User: The target is a NifU family protein from a Candidatus Bathyarchaeota archaeon, possibly just one domain of it: MYERVRRVLDEKVTPLLRAEGGFIKLIDVSEDGRVLVEMGGACAGCPFKQLTIKGFVERLVKQEVPEVREVQVLA

The starting binder is a nanobody: DVQLVESGGGLVQAGGSLRVSCAASGRTDSILAVGWFRQAPGKEREFVAAIEWYFGDTYYADSVKGRFTISRDSAKNTVYLQMNSLKPEDTAVYYCAAVVLFSAGPYSAEEIYNYWGQGTQVTVSS

In silico complex, binder last:
Amino acid sequence: MYERVRRVLDEKVTPLLRAEGGFIKLIDVSEDGRVLVEMGGACAGCPFKQLTIKGFVERLVKQEVPEVREVQVLA
Amino acid sequence: DVQLVESGGGLVQAGGSLRVSCAASGRTDSILAVGWFRQAPGKEREFVAAIEWYFGDTYYADSVKGRFTISRDSAKNTVYLQMNSLKPEDTAVYYCAAVVLFSAGPYSAEEIYNYWGQGTQVTVSS
């Protein structure tokens, strides 16, 4: 599960965040399908844009790795 | 950067059909959505249709709903607008545009689109 999630983030999410001046880093994938990520860069101080990006990332990861239940952003 | 080139415009009789294409090149891995807008002479540019790049959800203006279909060929980085049952009121320059920055705004809002094509003329005669 970890490697499949990492691949989605690297191949599909990272290019999208680069346009924003941002990055994403995979921290952990639990056996129950919880994914923990760190996000940062130019959009780190904008809570509404960050929430929109989190929602998009979660939808995309679930589409590609159906075992994923949620994506959480490290606080 | 993203480059967008429209093609397939032309002259068509009322009631006819036409398909316009939007070919994307450059940093296409950054595209979130593609939309079609149109501008008739003396009028403001208006939203026609949009498609989400990765998710495939589609959106249509009420004036074209049921007559126009937006689609994407994932293998070719190309978005199509199939226009059926054309009316003289559909005469306009048709522009495609790409969203590459995350926004809370609706796909009908011009301001969320970051890159624009040059337009292709569609003329529907009586």
């Amino acid at each position: 599960m970890y490697e499949r999630v990492r691949r989605v983030l690297d191949e599909k999410v990272t290019p999208l965040l680069r346009a924003e001046g941002g990055f994403i880093k995979l921290i952990d994938v639990s056996e129950d399908g919880r994914v923990l990520v760190e996000m940062g860069g130019a959009c780190a101080g904008c809570p509404f844009k960050q929430l929109t990006i989190k929602g998009f990332v979660e939808r995309l990861v679930k589409q590609e790795v159906p075992e994923v239940r949620e994506v959480q952003v490290l606080a | 950067d993203v480059q967008l080139v429209e093609s397939g415009g032309g002259l068509v009789q009322a009631g006819g059909s036409l398909r316009v294409s939007c070919a994307a090149s450059g940093r296409t891995d950054s595209i979130l959505a593609v939309g079609w807008f149109r501008q008739a002479p003396g009028k403001e540019r208006e939203f026609v249709a949009a498609i989400e790049w990765y998710f495939g959800d589609t959106y249509y203006a009420d004036s074209v709903k049921g007559r126009f279909t937006i689609s994407r060929d994932s293998a070719k980085n190309t978005v199509y607008l199939q226009m059926n049952s054309l009316k003289p009121e559909d005469t306009a320059v048709y522009y495609c545009a790409a969203v590459v920055l995350f926004s809370a705004g609706p796909y009908s809002a011009e301001e969320i689109y970051n890159y624009w094509g040059q337009g292709t003329q569609v003329t529907v005669s009586s």

Where do they meet?

Advisor: On a helical surface of the target, where hydrophobic residues such as L16, I53, F56 and L60 lie alongside the charged E20 and R59. The binder's CDR1 reaches target P15, L16 and F56, its CDR2 lies over L16 and the stretch from F56 to Q63, and its CDR3 meets L16, A19, E20, I53 and F56. Numbering runs sequentially along each chain, without an antibody scheme. All structures and outcomes here are computed, and none is measured in an assay.

Each round is compared with the incumbent, the best design so far.

User: Binder L32, in CDR1, rests against target L16 and F56. What does L32->V do?

Advisor: The variant is predicted to bind more weakly, so L32 stays. No reliable pose emerges. Valine is still hydrophobic, but it is shorter and may not reach across those two target side chains.

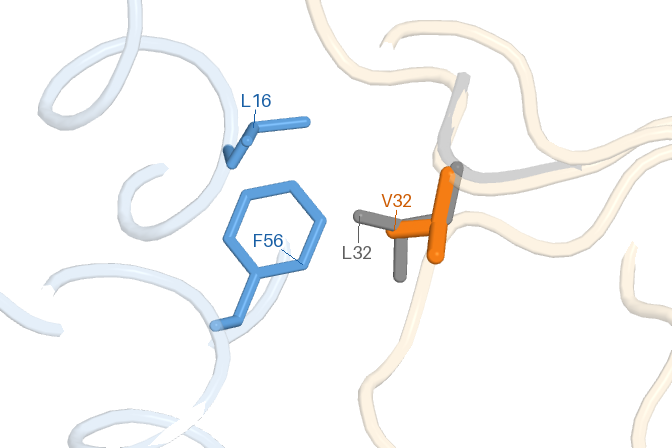
L32->V near target L16 and F56, with the old side chain gray, the new one orange and target residues blue. In every panel, a dashed line is a polar contact in that particular model; some don't hold up in repeat predictions, and the text doesn't count them.

User: In CDR3, binder L101 touches target A19 and E20. How does L101->Y fare?

Advisor: It ranks about level with the incumbent, which is kept. Tyrosine touches the same residues, suggesting that there is room for a ring here but little for it to gain.

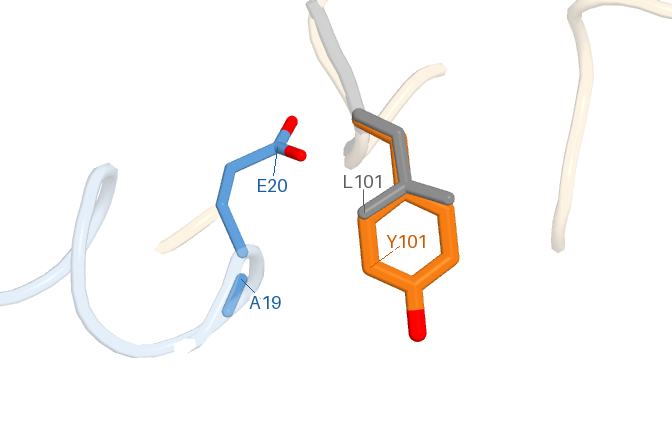
L101->Y beside target A19 and E20.

User: Binder S30 grazes target P15, L16 and A19, while binder V100 brushes A19 and E20. What about S30->T + V100->Y?

Advisor: The pair ranks lower and is dropped. Its placement is uncertain. A branched threonine or a bulky tyrosine might crowd the approach to target A19, but their effects cannot be separated.

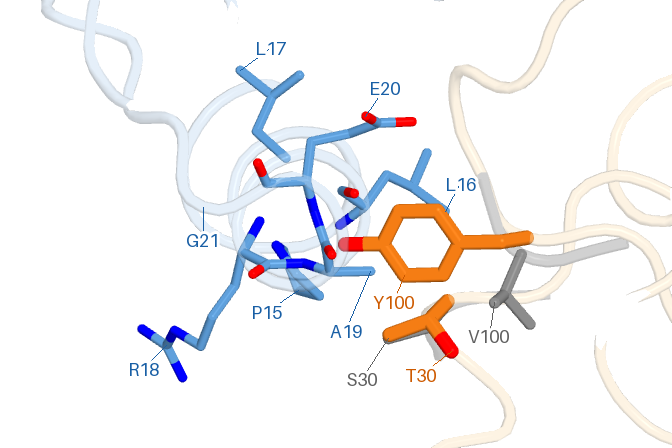
S30->T + V100->Y laid onto the earlier design's pose, with target P15 through G21.

User: Binder F55, in CDR2, lies against target F56, R59, L60 and Q63. What happens with F55->W?

Advisor: Weaker binding is predicted, and F55 remains. The variant has no dependable pose. Tryptophan keeps the aromatic character, but its double ring may be too broad for the space along this helix.

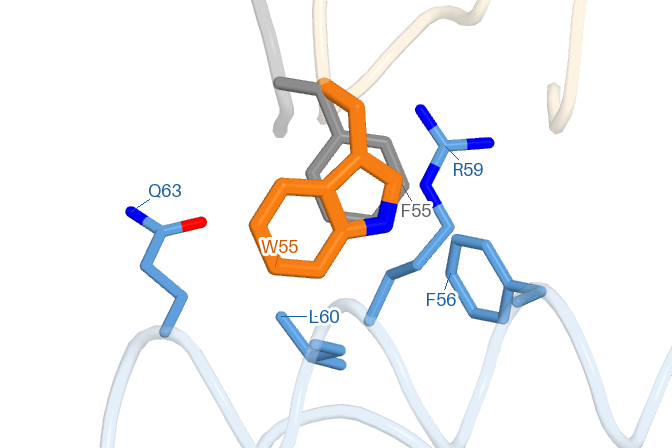
F55->W with target F56, R59, L60 and Q63.

User: Binder F102, in CDR3, contacts target L16, E20, I53 and F56, and its backbone hydrogen-bonds to E20. And F102->M?

Advisor: This ranks lower, leaving the incumbent in place. The complex is not modelled with confidence. A flexible methionine probably fills this hydrophobic spot less well than a flat, rigid ring.

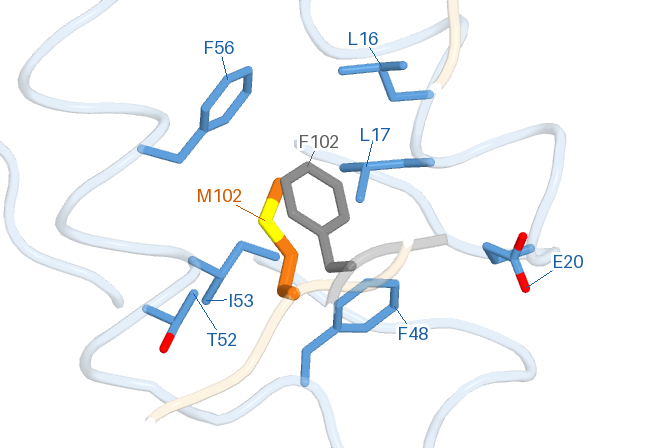
F102->M among target L16, E20, I53, F56 and their neighbours.

User: Binder D29, in CDR1, sits against target P15. What comes of D29->W?

Advisor: The design is predicted to bind more tightly and becomes the incumbent. W29 covers target L16 as well as P15. Elsewhere, binder Y54 trades target L16 for F56, and binder S103 gains a backbone hydrogen bond to target T52. An indole likely suits the nonpolar proline and leucine better than a carboxylate does, though those other shifts may contribute.

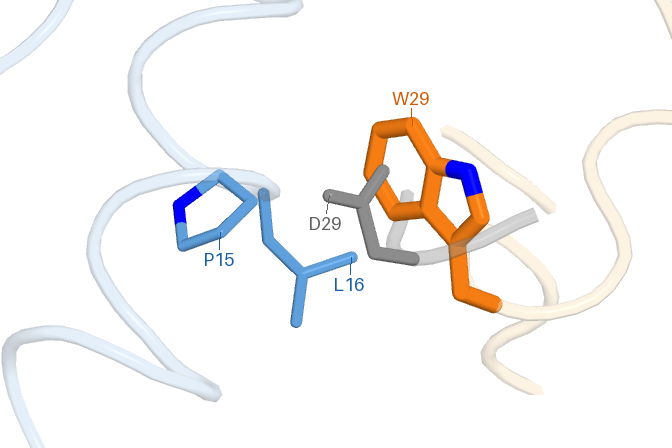
D29->W beside target P15 and L16.

User: Binder I112, in CDR3, has no consistent contact with the target. How does I112->L compare?

Advisor: It ranks lower, so I112 is retained. No trustworthy pose results, and the contacts do not explain the loss. An effect on the loop's own shape is one possibility.

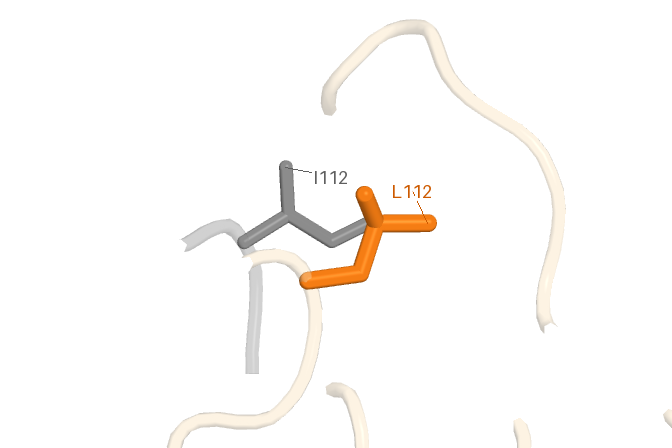
I112->L, with no target residue close enough to be drawn.

User: Binder L32 touches target L16 and F56, and binder Y54 now touches F56. What does L32->P + Y54->L give?

Advisor: A variant predicted to bind far more weakly, which is set aside. Its pose is unresolved. Proline shortens the side chain and constrains the CDR1 backbone, while leucine removes a ring next to target F56. Either could matter.

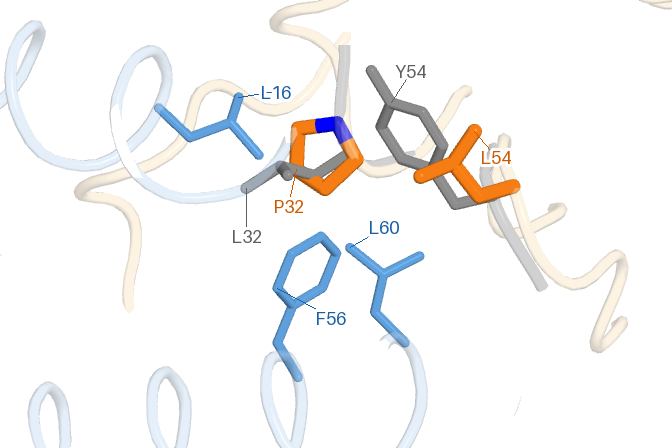
L32->P + Y54->L laid onto the earlier design's pose, with target L16, F56 and L60.

User: Binder Y54 meets target F56, and binder F55 meets F56, R59 and L60. What about Y54->N + F55->E?

Advisor: That ranks far lower, and neither replacement is kept. There is no credible pose. Glutamate could in principle pair with target R59, but losing both rings plausibly leaves target F56 and L60 poorly covered.

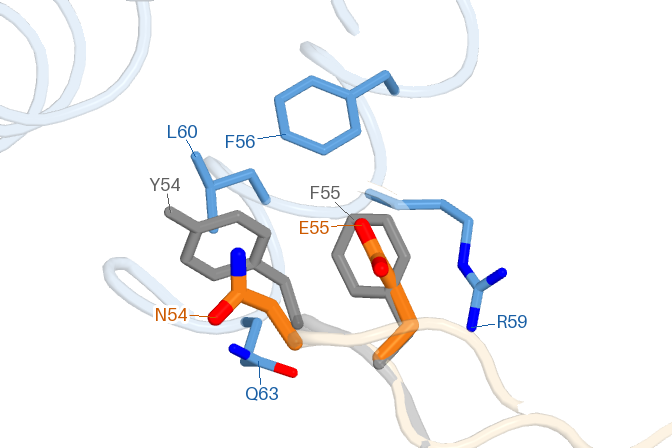
Y54->N + F55->E laid onto the earlier design's pose, with target F56, R59, L60 and Q63.

User: Back at binder L32, against target L16 and F56, what does L32->Y do?

Advisor: Predicted binding is much weaker, so leucine stays. The binder cannot be placed reliably. Since the smaller valine also loses, this position seems to need a hydrophobic side chain of about leucine's size and shape.

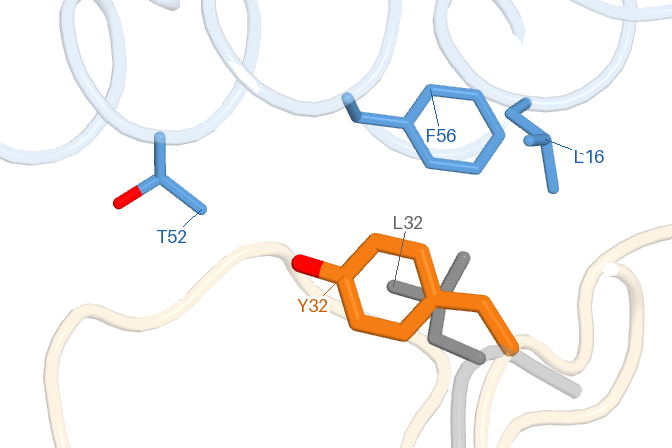
L32->Y near target L16, T52 and F56.

User: With binder Y54 on target F56, and binder F55 on F56, R59 and L60, how does Y54->Q + F55->Y fare?

Advisor: It ranks far below the incumbent and is discarded. The pose is uncertain. The hydroxyl added at binder position 55 may be awkward to accommodate, or glutamine may fit poorly at 54; this round cannot tell them apart.

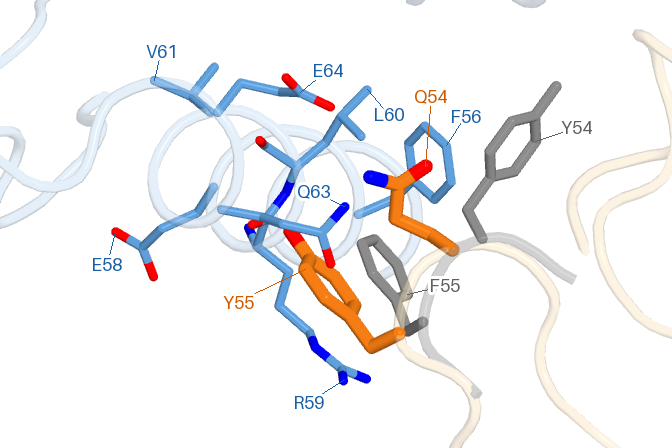
Y54->Q + F55->Y laid onto the earlier design's pose, with target F56, R59, L60, Q63 and nearby residues.

User: Binder F102 now contacts target L16, L17, E20, T52, I53 and F56, keeping its backbone bond to E20. What happens with F102->L?

Advisor: The variant is predicted to bind far more weakly, and F102 stays. No convincing pose is found. As with methionine, hydrophobicity alone seems insufficient, perhaps because leucine leaves part of the ring's space empty.

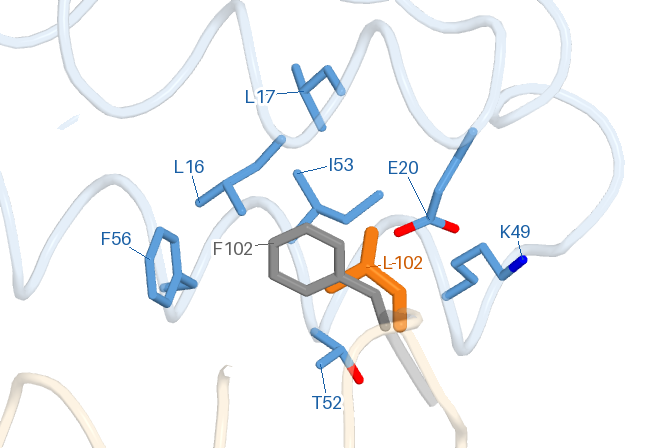
F102->L laid onto the earlier design's pose, among target L16, L17, E20, I53 and F56.

User: Binder S30 only skims target L16 at this point. What about S30->R?

Advisor: It ranks higher, and R30 joins W29 in the new incumbent. The arginine rests against target A19. Its long, flexible stem may supply packing that serine cannot reach while leaving the charged tip in water.

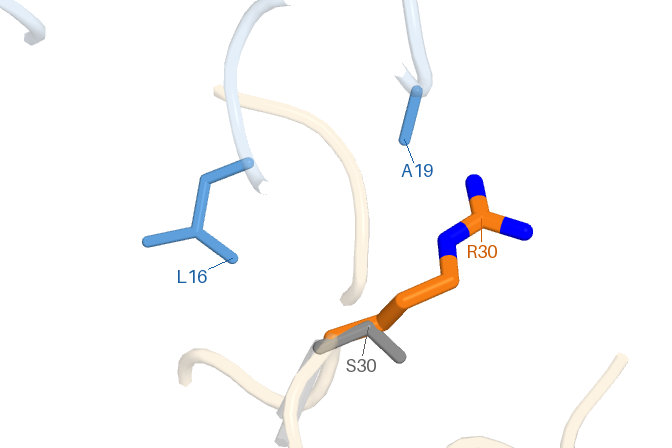
S30->R near target L16 and A19.

User: With binder R30 against target A19, what does R30->F do?

Advisor: It is predicted to bind much more weakly, so R30 is kept. The variant lacks a reliable pose. Arginine's advantage therefore seems to be more than size, with flexibility or a polar tip likely to matter.

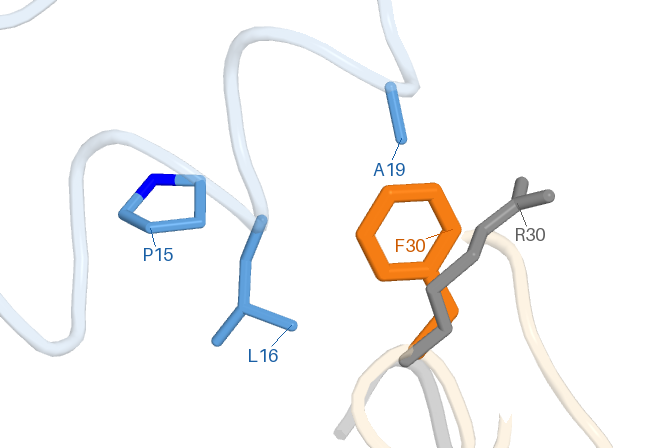
R30->F near target P15, L16 and A19.

User: Binder F102 currently touches target L16, L17, K49, I53 and F56, with its backbone bonded to E20. And F102->S?

Advisor: That ranks far lower, and the incumbent stands. No pose is well supported. Serine could still offer the backbone hydrogen bond, but it would probably leave the hydrophobic space largely unfilled.

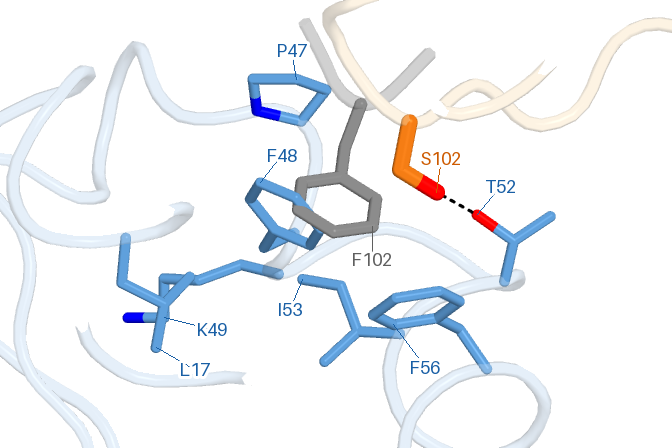
F102->S with target L17, K49, I53, F56 and their neighbours.

User: Binder Y54 lies against target F56, and binder L101 against target E20. What comes of Y54->Q + L101->R?

Advisor: Tighter binding is predicted, and both replacements enter the incumbent. Q54 touches target F56 and L60, and R101 lies against target E20. Meanwhile, binder L32 loses contact with target F56, and binder E52 loses its salt bridge to target R59.

Arginine may complement the negative charge of E20, although no salt bridge is modelled there, and glutamine may fit neatly along the helix. Neither can be credited alone. Q54 is evidently tolerated here, which casts suspicion on F55->Y in the earlier pairing, though the surrounding sequence differs.

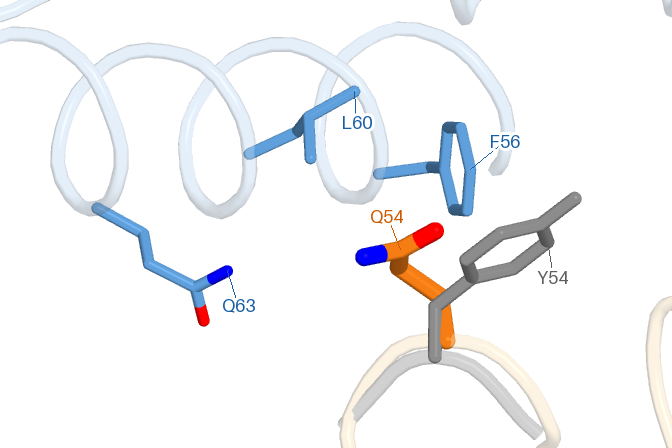
Y54->Q with target F56, L60 and Q63.

User: Binder F102 still meets target L16, L17, K49, I53 and F56, with the backbone bond to E20. How does F102->Y compare?

Advisor: It ranks far lower, so phenylalanine remains. The placement is unreliable. Tyrosine adds only a hydroxyl, which suggests that the space is snug or offers that polar group no partner.

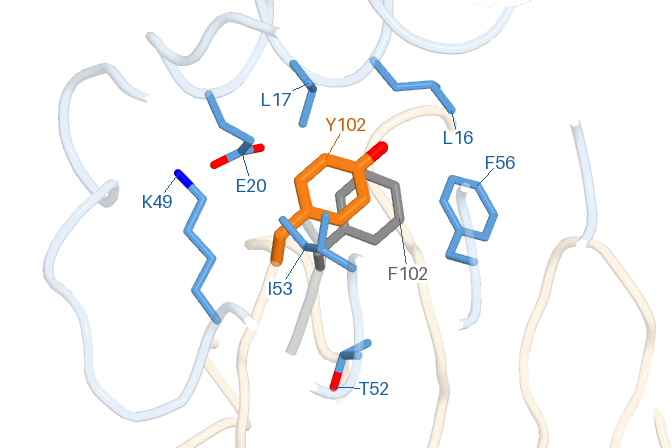
F102->Y among target L16, L17, E20, K49, I53 and F56.

User: Given those same contacts for binder F102, what does F102->L do now that R30, Q54 and R101 are present?

Advisor: Again the prediction is far weaker binding, and the incumbent is unchanged. No dependable pose appears. The intervening replacements do not seem to ease the need for the phenyl ring.

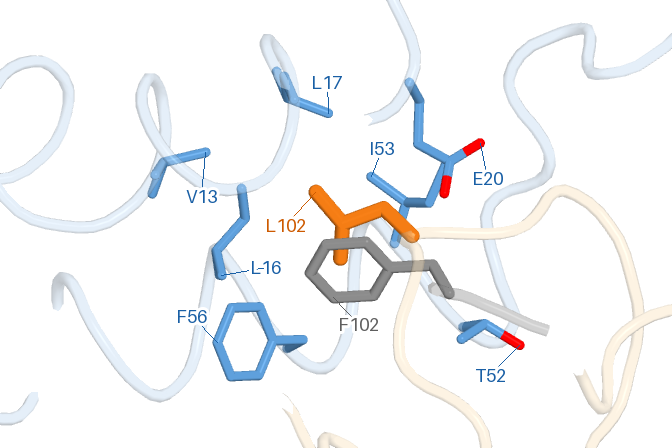
F102->L among target L16, L17, E20, I53, F56 and nearby residues.

User: Binder D57, in CDR2, forms a salt bridge with target R59. What about D57->P?

Advisor: The variant ranks far lower and is not kept. Its pose is undetermined. Proline removes the negative charge facing target R59 and also restricts the backbone, so the loss may reflect charge, loop shape or both.

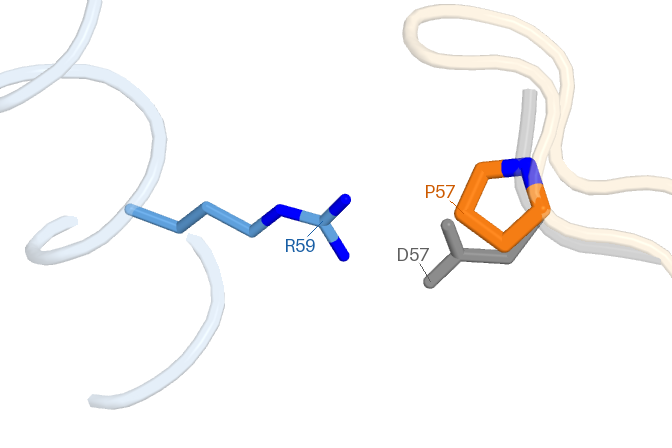
D57->P laid onto the earlier design's pose, with target R59.

User: Which design is best overall?

Advisor: The one carrying D29->W + S30->R + Y54->Q + L101->R: DVQLVESGGGLVQAGGSLRVSCAASGRTWRILAVGWFRQAPGKEREFVAAIEWQFGDTYYADSVKGRFTISRDSAKNTVYLQMNSLKPEDTAVYYCAAVVRFSAGPYSAEEIYNYWGQGTQVTVSS

It ranks far higher than the starting nanobody, and its interface is predicted with moderate confidence. In this model, binder W29 covers target P15 and A19, while binder R30 no longer shows a steady contact, so the reason for its benefit remains uncertain.

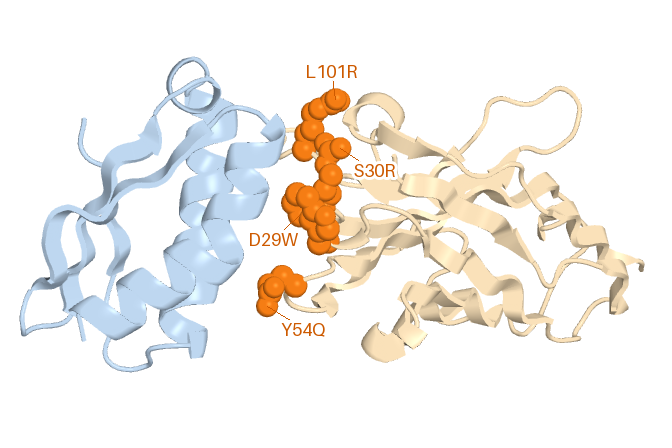
The whole final complex, with the target pale blue, the binder pale orange and the side chains that differ from the start as orange spheres.

User: So what does this target want from a binder?

Advisor: The predictions favor closely fitted hydrophobic side chains, with charged ones nearby. Binder position 102 wants phenylalanine against target L16, L17, K49, I53 and F56, with its backbone bonded to E20. Next to it, binder S103 makes a backbone hydrogen bond to target T52, and binder A104 touches target F48. The predictions also favor leucine at binder 32 against target L16, phenylalanine at 55 against target F56, R59 and L60, and aspartate at 57 opposite target R59.

The gains come at binder 29, with a large aromatic over target P15, at 30, with a long, flexible arginine, and from glutamine at 54 together with arginine at 101, the latter beside target E20.

The predictions argue against smaller, floppier or hydroxylated substitutes for binder F102, valine or tyrosine at 32, tryptophan at 55, phenylalanine at 30 and proline at 57. They also favor leaving binder I112 alone, even though it makes no steady contact with the target.